Tuning a minibinder against a DUF3846 domain protein

The binder covered a largely acidic surface on a DUF3846 domain-containing protein from Erysipelotrichaceae. This surface consisted of an exposed strand, a few hydrophobic side chains and neighboring loops rich in aspartate and glutamate. All structures and binding outcomes here were computational predictions, and none was measured.

Target sequence: MKEEKIKVLVVEPQKKPRVEVIENTLDAKREIVQGEIELVELSDTADLICNEEGKYIGLEANRRFGNDVLVGTFLIVGSDGSEDFCSLSEEDIALYMERFGQIEDLKQEDIPEICYKIYGFE

Starting binder, 64 residues: MENARYFLRRLKVRQIMDEEDREKLKKLLEEMSDEEMEEFFGQPPGRFSGRDVLERLREFLARR

In silico complex, binder last:
Amino acid sequence: MKEEKIKVLVVEPQKKPRVEVIENTLDAKREIVQGEIELVELSDTADLICNEEGKYIGLEANRRFGNDVLVGTFLIVGSDGSEDFCSLSEEDIALYMERFGQIEDLKQEDIPEICYKIYGFE
Amino acid sequence: MENARYFLRRLKVRQIMDEEDREKLKKLLEEMSDEEMEEFFGQPPGRFSGRDVLERLREFLARR
Repeated sequence: MKEEKIKVLVVEPQKKPRVEVIENTLDAKREIVQGEIELVELSDTADLICNEEGKYIGLEANRRFGNDVLVGTFLIVGSDGSEDFCSLSEEDIALYMERFGQIEDLKQEDIPEICYKIYGFE
Repeated sequence: MENARYFLRRLKVRQIMDEEDREKLKKLLEEMSDEEMEEFFGQPPGRFSGRDVLERLREFLARR
């Protein structure tokens, strides 16, 4: 049965990650990332949700992510093989609190222009 | 088909697409063979949006 509210991590620029309980709806996620969402697979048990157009609209740099920089507020949600997001486990909360716990001193020039063919942007 | 069905569940379409976009996706899926479903959905990207999935699917079908 789909969870109506889920426990997630919210990561804002210049802030430590925090645990929140949010409604498990598209609109609640849009409100947090301040726009349309993009899903990024993190693991078998977690996904990351960020603003689909964040770099294009100039959202503030937030955290390094591999060879990329995540911009704007993003959230981490529980995910399994089902069609619905779920609450993060306590293990995943601890893991991602640590992974994204370092507030990074990033500037706009630090954001790589990784080609996202999706938007025609290079 | 097992990989494609798994990826369709992982797409979380009810969680990342509004009703209008879900209807567009449904119509496109109805036109696909099992072979096309496996070709498109059998190698899922690690990063995507609902808009991206629809655009890439339309491009895929336009090539046939």

Round 1 made two binder mutations, K12E and S49A. K12, in the first helix, had hydrogen bonded to target S79 and the backbone of D80 and S82, and rested against E83, D84 and F85. Loop residue S49 had touched target E38 and hydrogen bonded to E52. The pair was computed to be strongly unfavorable, and no reliable pose emerged. A glutamate facing that acidic loop was a plausible cause, though the missing serine hydroxyl could also have mattered.

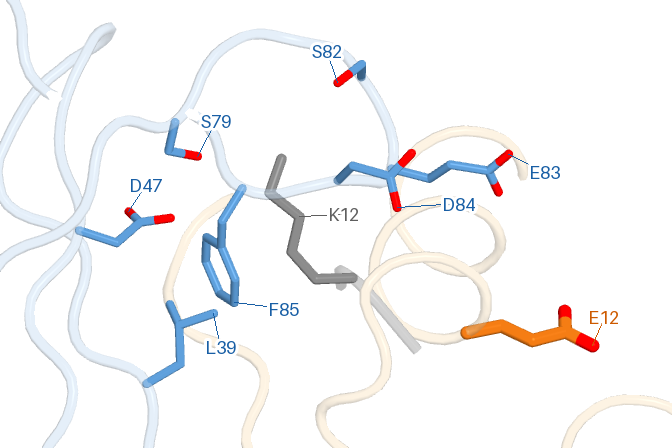
K12E laid onto the earlier pose, with the old side chain gray, the new one orange and target residues, including S79 and E83 to F85, blue. Here and below, any dashes link polar atoms that lie close in one sampled model; a bond that most other predictions lack is treated as absent in the text.

Round 2 tried Q15K in the first helix, where the glutamine had hydrogen bonded to target K29 and D84 and touched F85. This was predicted to boost binding and became the running best. The pose shifted, and K15 took over the S79 to F85 loop contacts from K12, which now formed salt bridges with target E41 and D47. Binder R9 also gained a salt bridge to E41. The extra lysine probably let the helix satisfy two acidic sites at once.

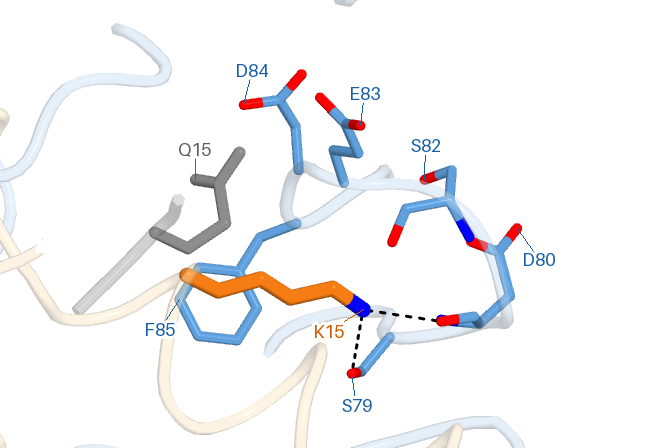
Q15K, with the old binder laid onto the new pose, beside target S79, D80 and S82 to F85.

Round 3 combined K12H with I16Y. K12 had paired with target E41 and D47, while neighboring I16 had sat against target I37, L39 and F85. Predicted binding diminished sharply, leaving no trustworthy pose. A mostly neutral histidine would weaken the salt bridges, and tyrosine might crowd the hydrophobic patch, but the effects could not be separated.

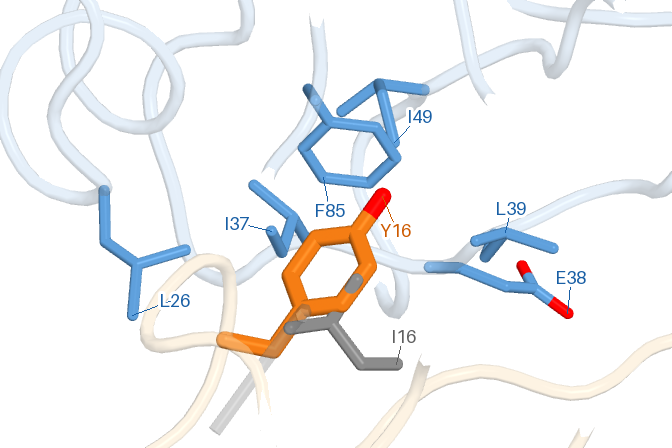
I16Y laid onto the earlier pose, near target I37, L39 and F85.

In round 4 the mutations were L11V and F48M. Helix residue L11 had touched target G81, and loop residue F48 had shared a backbone hydrogen bond with target L39 while lying against L39 and E41. The result was computed to be unfavorable. V11 only grazed the target loop and M48 kept just the backbone bond, suggesting poorer surface coverage at both sites.

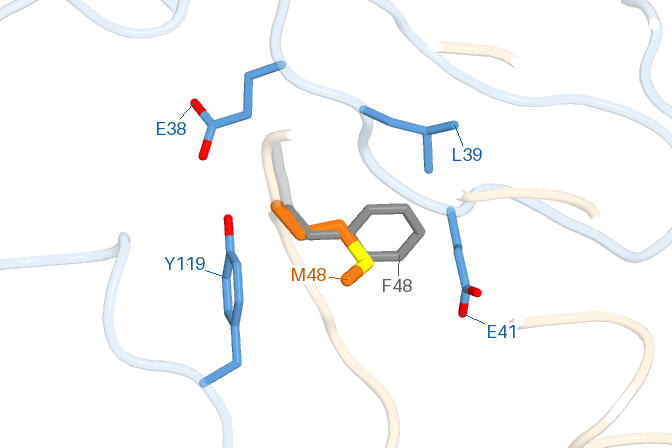
F48M near target E38, L39 and E41.

Round 5 introduced S49D alone, replacing the serine that hydrogen bonded to target E52. It was predicted to diminish binding greatly, and the complex could not be modelled with confidence. The likely problem was a negative charge placed beside target E52 and E38.

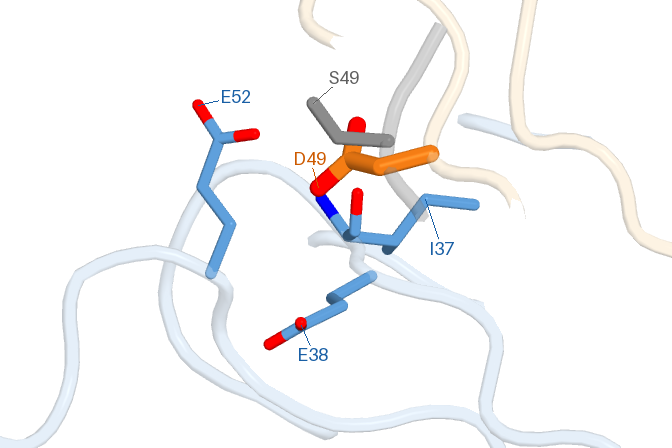
S49D laid onto the earlier pose, near target I37, E38 and E52.

Round 6 tested K12R, at the lysine bridging target E41 and D47. This mutation was computed to be favorable and was carried forward. R12 kept the D47 salt bridge and contact with E41, and added a contact with target L39 and a hydrogen bond to the S43 backbone. Arginine's longer reach and broader hydrogen-bonding head probably engaged more of the site while preserving the charge.

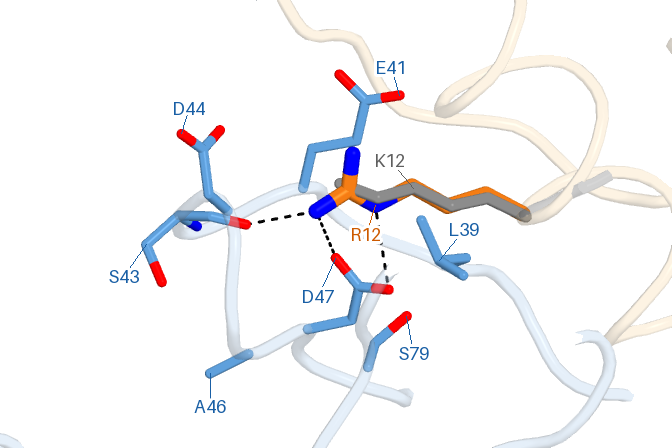
K12R among target L39, E41, S43 and D47.

Round 7 paired K26R with F48Y. K26, in the second helix, had no lasting target contact, while F48 lay on target L39 and E41. Predicted binding was essentially unchanged, so the running best stayed. R26 also made no lasting contact. Y48 preserved the ring contacts and added a hydrogen bond to E41, without a net benefit in this pair.

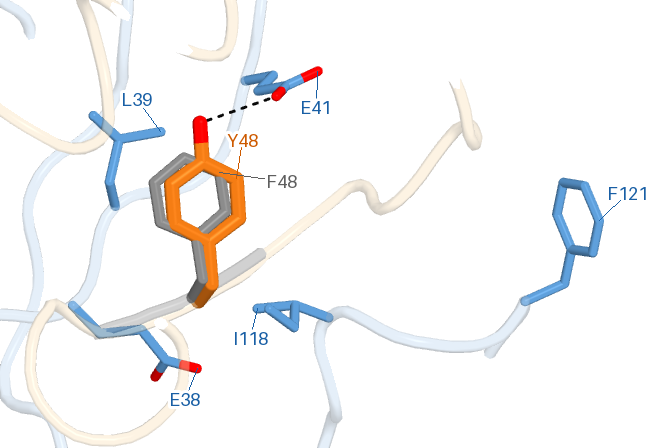
F48Y beside target E38, L39 and E41.

Round 8 made V53A in the fourth helix, where the valine had no consistent contact with the target. The computed effect was unfavorable. Alanine made no contact either, but binder R47 stopped resting against target E38, and binder S49 against E52. The valine may have supported the binding loop indirectly.

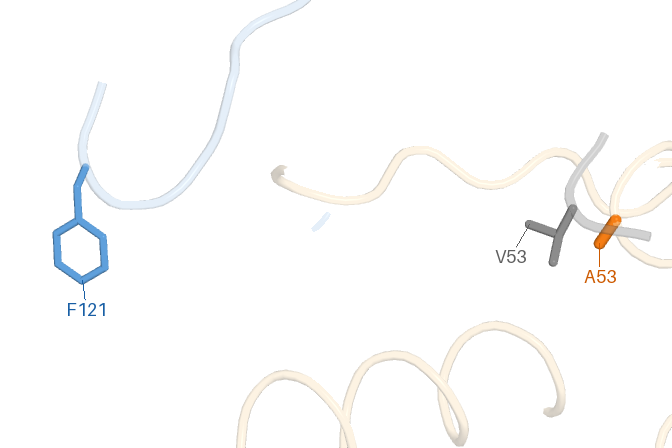
V53A with target F121.

Round 9 brought R22M and F41L, in the binder's second and third helices. R22 had only brushed target D84, and F41 had no persistent target contact. Together they were predicted to diminish binding severely, with no dependable pose. The interface contacts did not explain this, although a disturbed binder fold or lost positive charge might.

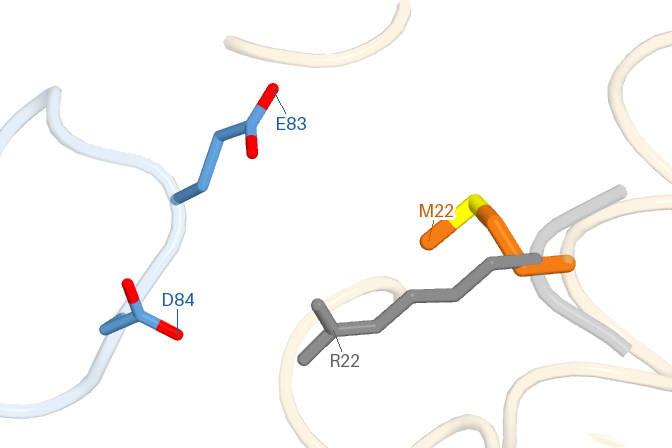
R22M near target E83 and D84.

Round 10 joined F7Y to F48K. F7, in the first helix, had skimmed target G81, and F48 had covered L39 and E41. This combination was computed to be highly unfavorable. Y7 made no stable contact, K48 retained only the backbone bond, and binder L11 lost its contacts with target G81 and E83. Even on this acidic surface, a positive charge seemed a poor substitute for the ring, though F7Y may have contributed.

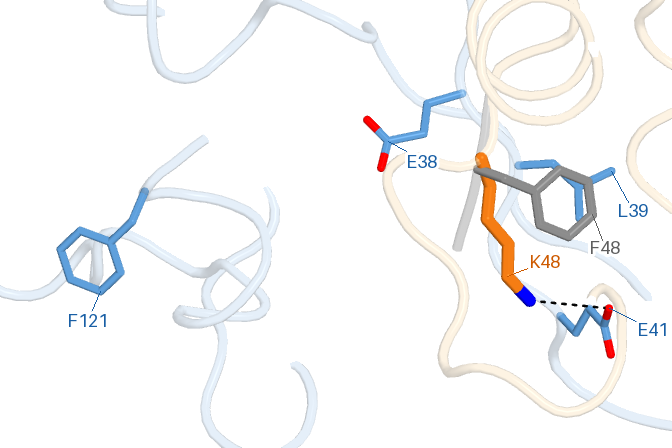
F48K near target E38, L39 and E41.

Round 11 applied K15F and R47Q. K15 had hydrogen bonded into the target's S79 to F85 loop, and binder loop residue R47 had touched V40 and formed salt bridges with E38 and D68. The prediction was for greatly diminished binding, and no convincing pose was found. Removing two well-placed positive charges was the probable reason, with neither one's share known.

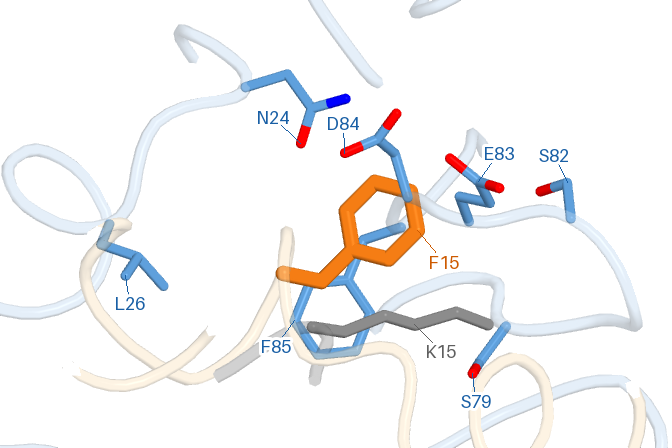
K15F laid onto the earlier pose, near target S79 and S82 to F85.

Round 12 tried I16T with F48H. I16 had touched target I37, L39 and F85, and F48 had touched L39 and E41. The variant was computed to be markedly unfavorable. T16 no longer reached F85, H48 no longer reached E41, and the backbone bond between binder G46 and target E41 disappeared. Smaller, more polar side chains probably covered this region less well.

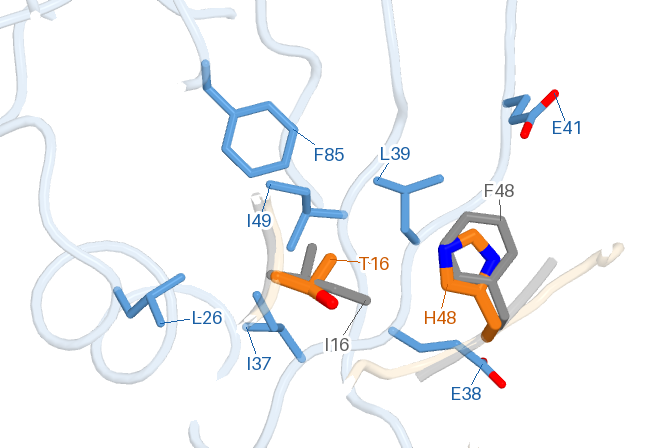
I16T and F48H near target I37, L39, E41 and F85.

Round 13 changed the binder loop with P44L and G46K. P44 had no regular target contact, and G46 had made the backbone bond to target E41. The pair was predicted to boost binding and became the running best. L44 stayed clear of the target, while K46 kept the backbone bond and leaned on E41, which binder F48 ceased to touch. A lysine beside an acid may have helped, as might an altered loop shape after removing proline.

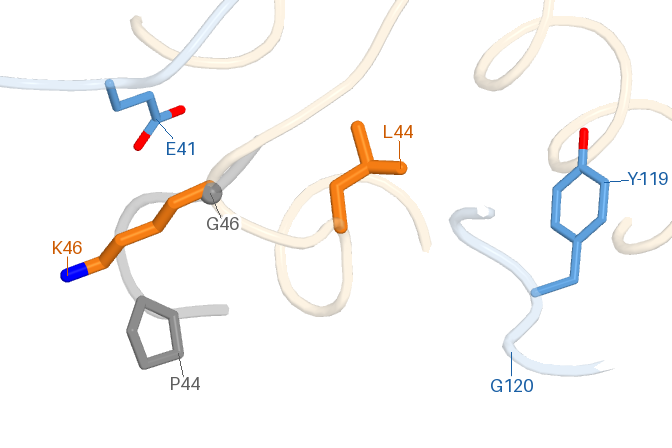
G46K and P44L with target E41, Y119 and G120.

Round 14 combined F48N and R56F. F48 had rested on target L39, and R56, in the fourth helix, had touched target Y119 and hydrogen bonded to the I118 backbone. Binding was predicted to diminish steeply. N48 held only the backbone bond, F56 made no lasting contact, and binder R9 lost its salt bridge with target E41. Losing either the ring at 48 or the arginine could have loosened the interface.

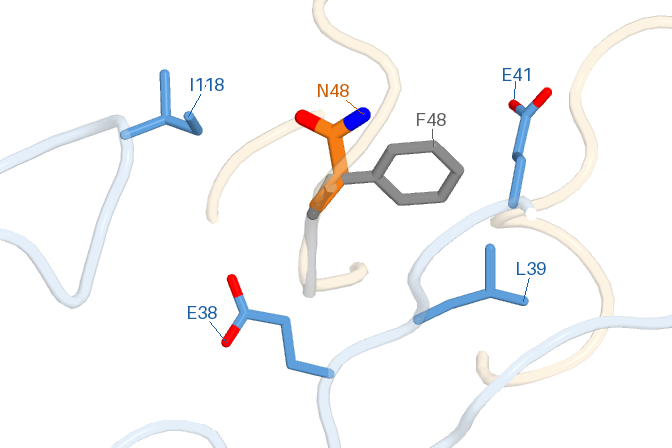
F48N near target E38, L39 and E41.

Round 15 tested E55A, at a fourth-helix residue that had scarcely touched target Y119. The computed effect was about neutral, and it was not kept. A55 made no steady contact. Binder R22 gained a salt bridge to target D84, while K15 lost its bond to the S82 backbone. The glutamate appeared to matter little.

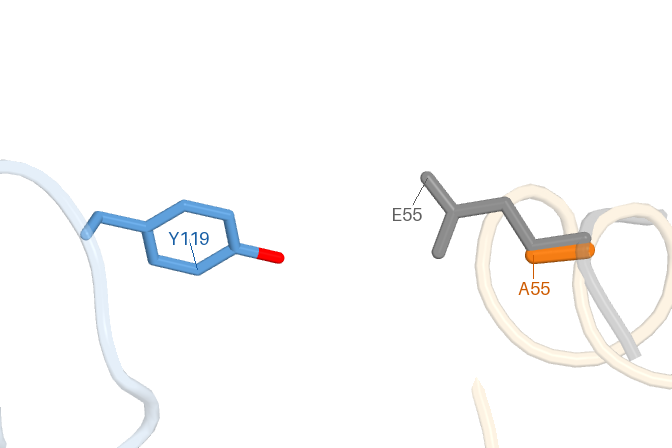
E55A beside target Y119.

Round 16 paired E31Q with F48Y. E31, in the second helix, had no enduring target contact, and F48 lay on target L39 and shared its backbone bond. The combination was computed to be favorable and was kept. Q31 stayed off the interface, Y48 added contact and a hydrogen bond with target E41, and binder L8 reached target D44. The hydroxyl and the removal of a negative charge were both plausible contributors. Since F48Y had appeared in a neutral pair in round 7, it could not be credited alone.

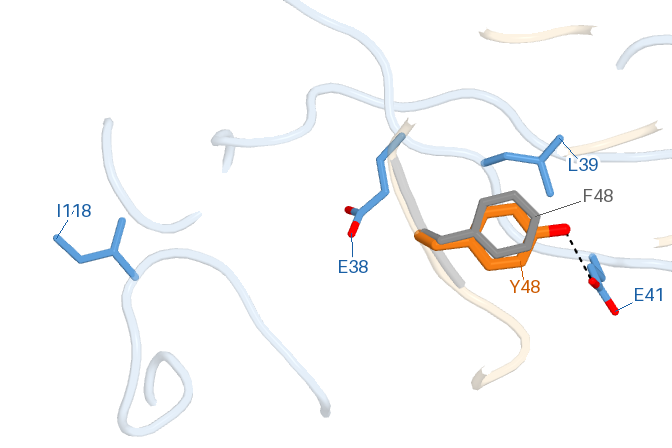
F48Y with target E38, L39, E41 and I118.

The overall best carried K12R, Q15K, E31Q, P44L, G46K and F48Y. It had a confidently modelled interface and was predicted to bind far better than the starting design.

Final binder: MENARYFLRRLRVRKIMDEEDREKLKKLLEQMSDEEMEEFFGQLPKRYSGRDVLERLREFLARR

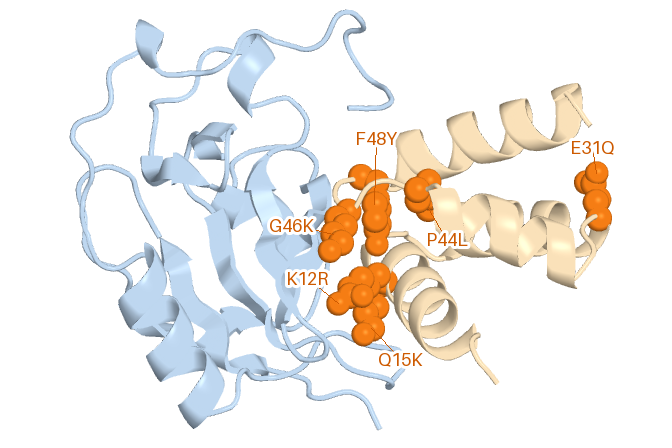
The whole final complex, with the target pale blue, the binder pale orange and side chains that differ from the start as orange spheres.

For this target, the predictions favored positive side chains fitted to particular acidic sites. The clearest were lysine at binder position 15, bonding into the target's S79 to F85 loop, and arginine at 12, reaching target E41, D47 and the S43 backbone. Binder R9, R47 and R51 added salt bridges to target E41, to E38 and D68, and to E52 and E53, respectively.

The models also favored keeping binder I16 on the target's I37, L39 and F85 patch and L11 against G81 and E83. In the binder loop, they favored backbone bonds from positions 46 and 48 to the target strand, phenylalanine or tyrosine at 48, and serine at 49 facing target E52. They argued against acidic residues facing the target, especially at 49, against removing the interface's positive charges or the large ring at 48, and against trimming V53 just because it made no direct contact.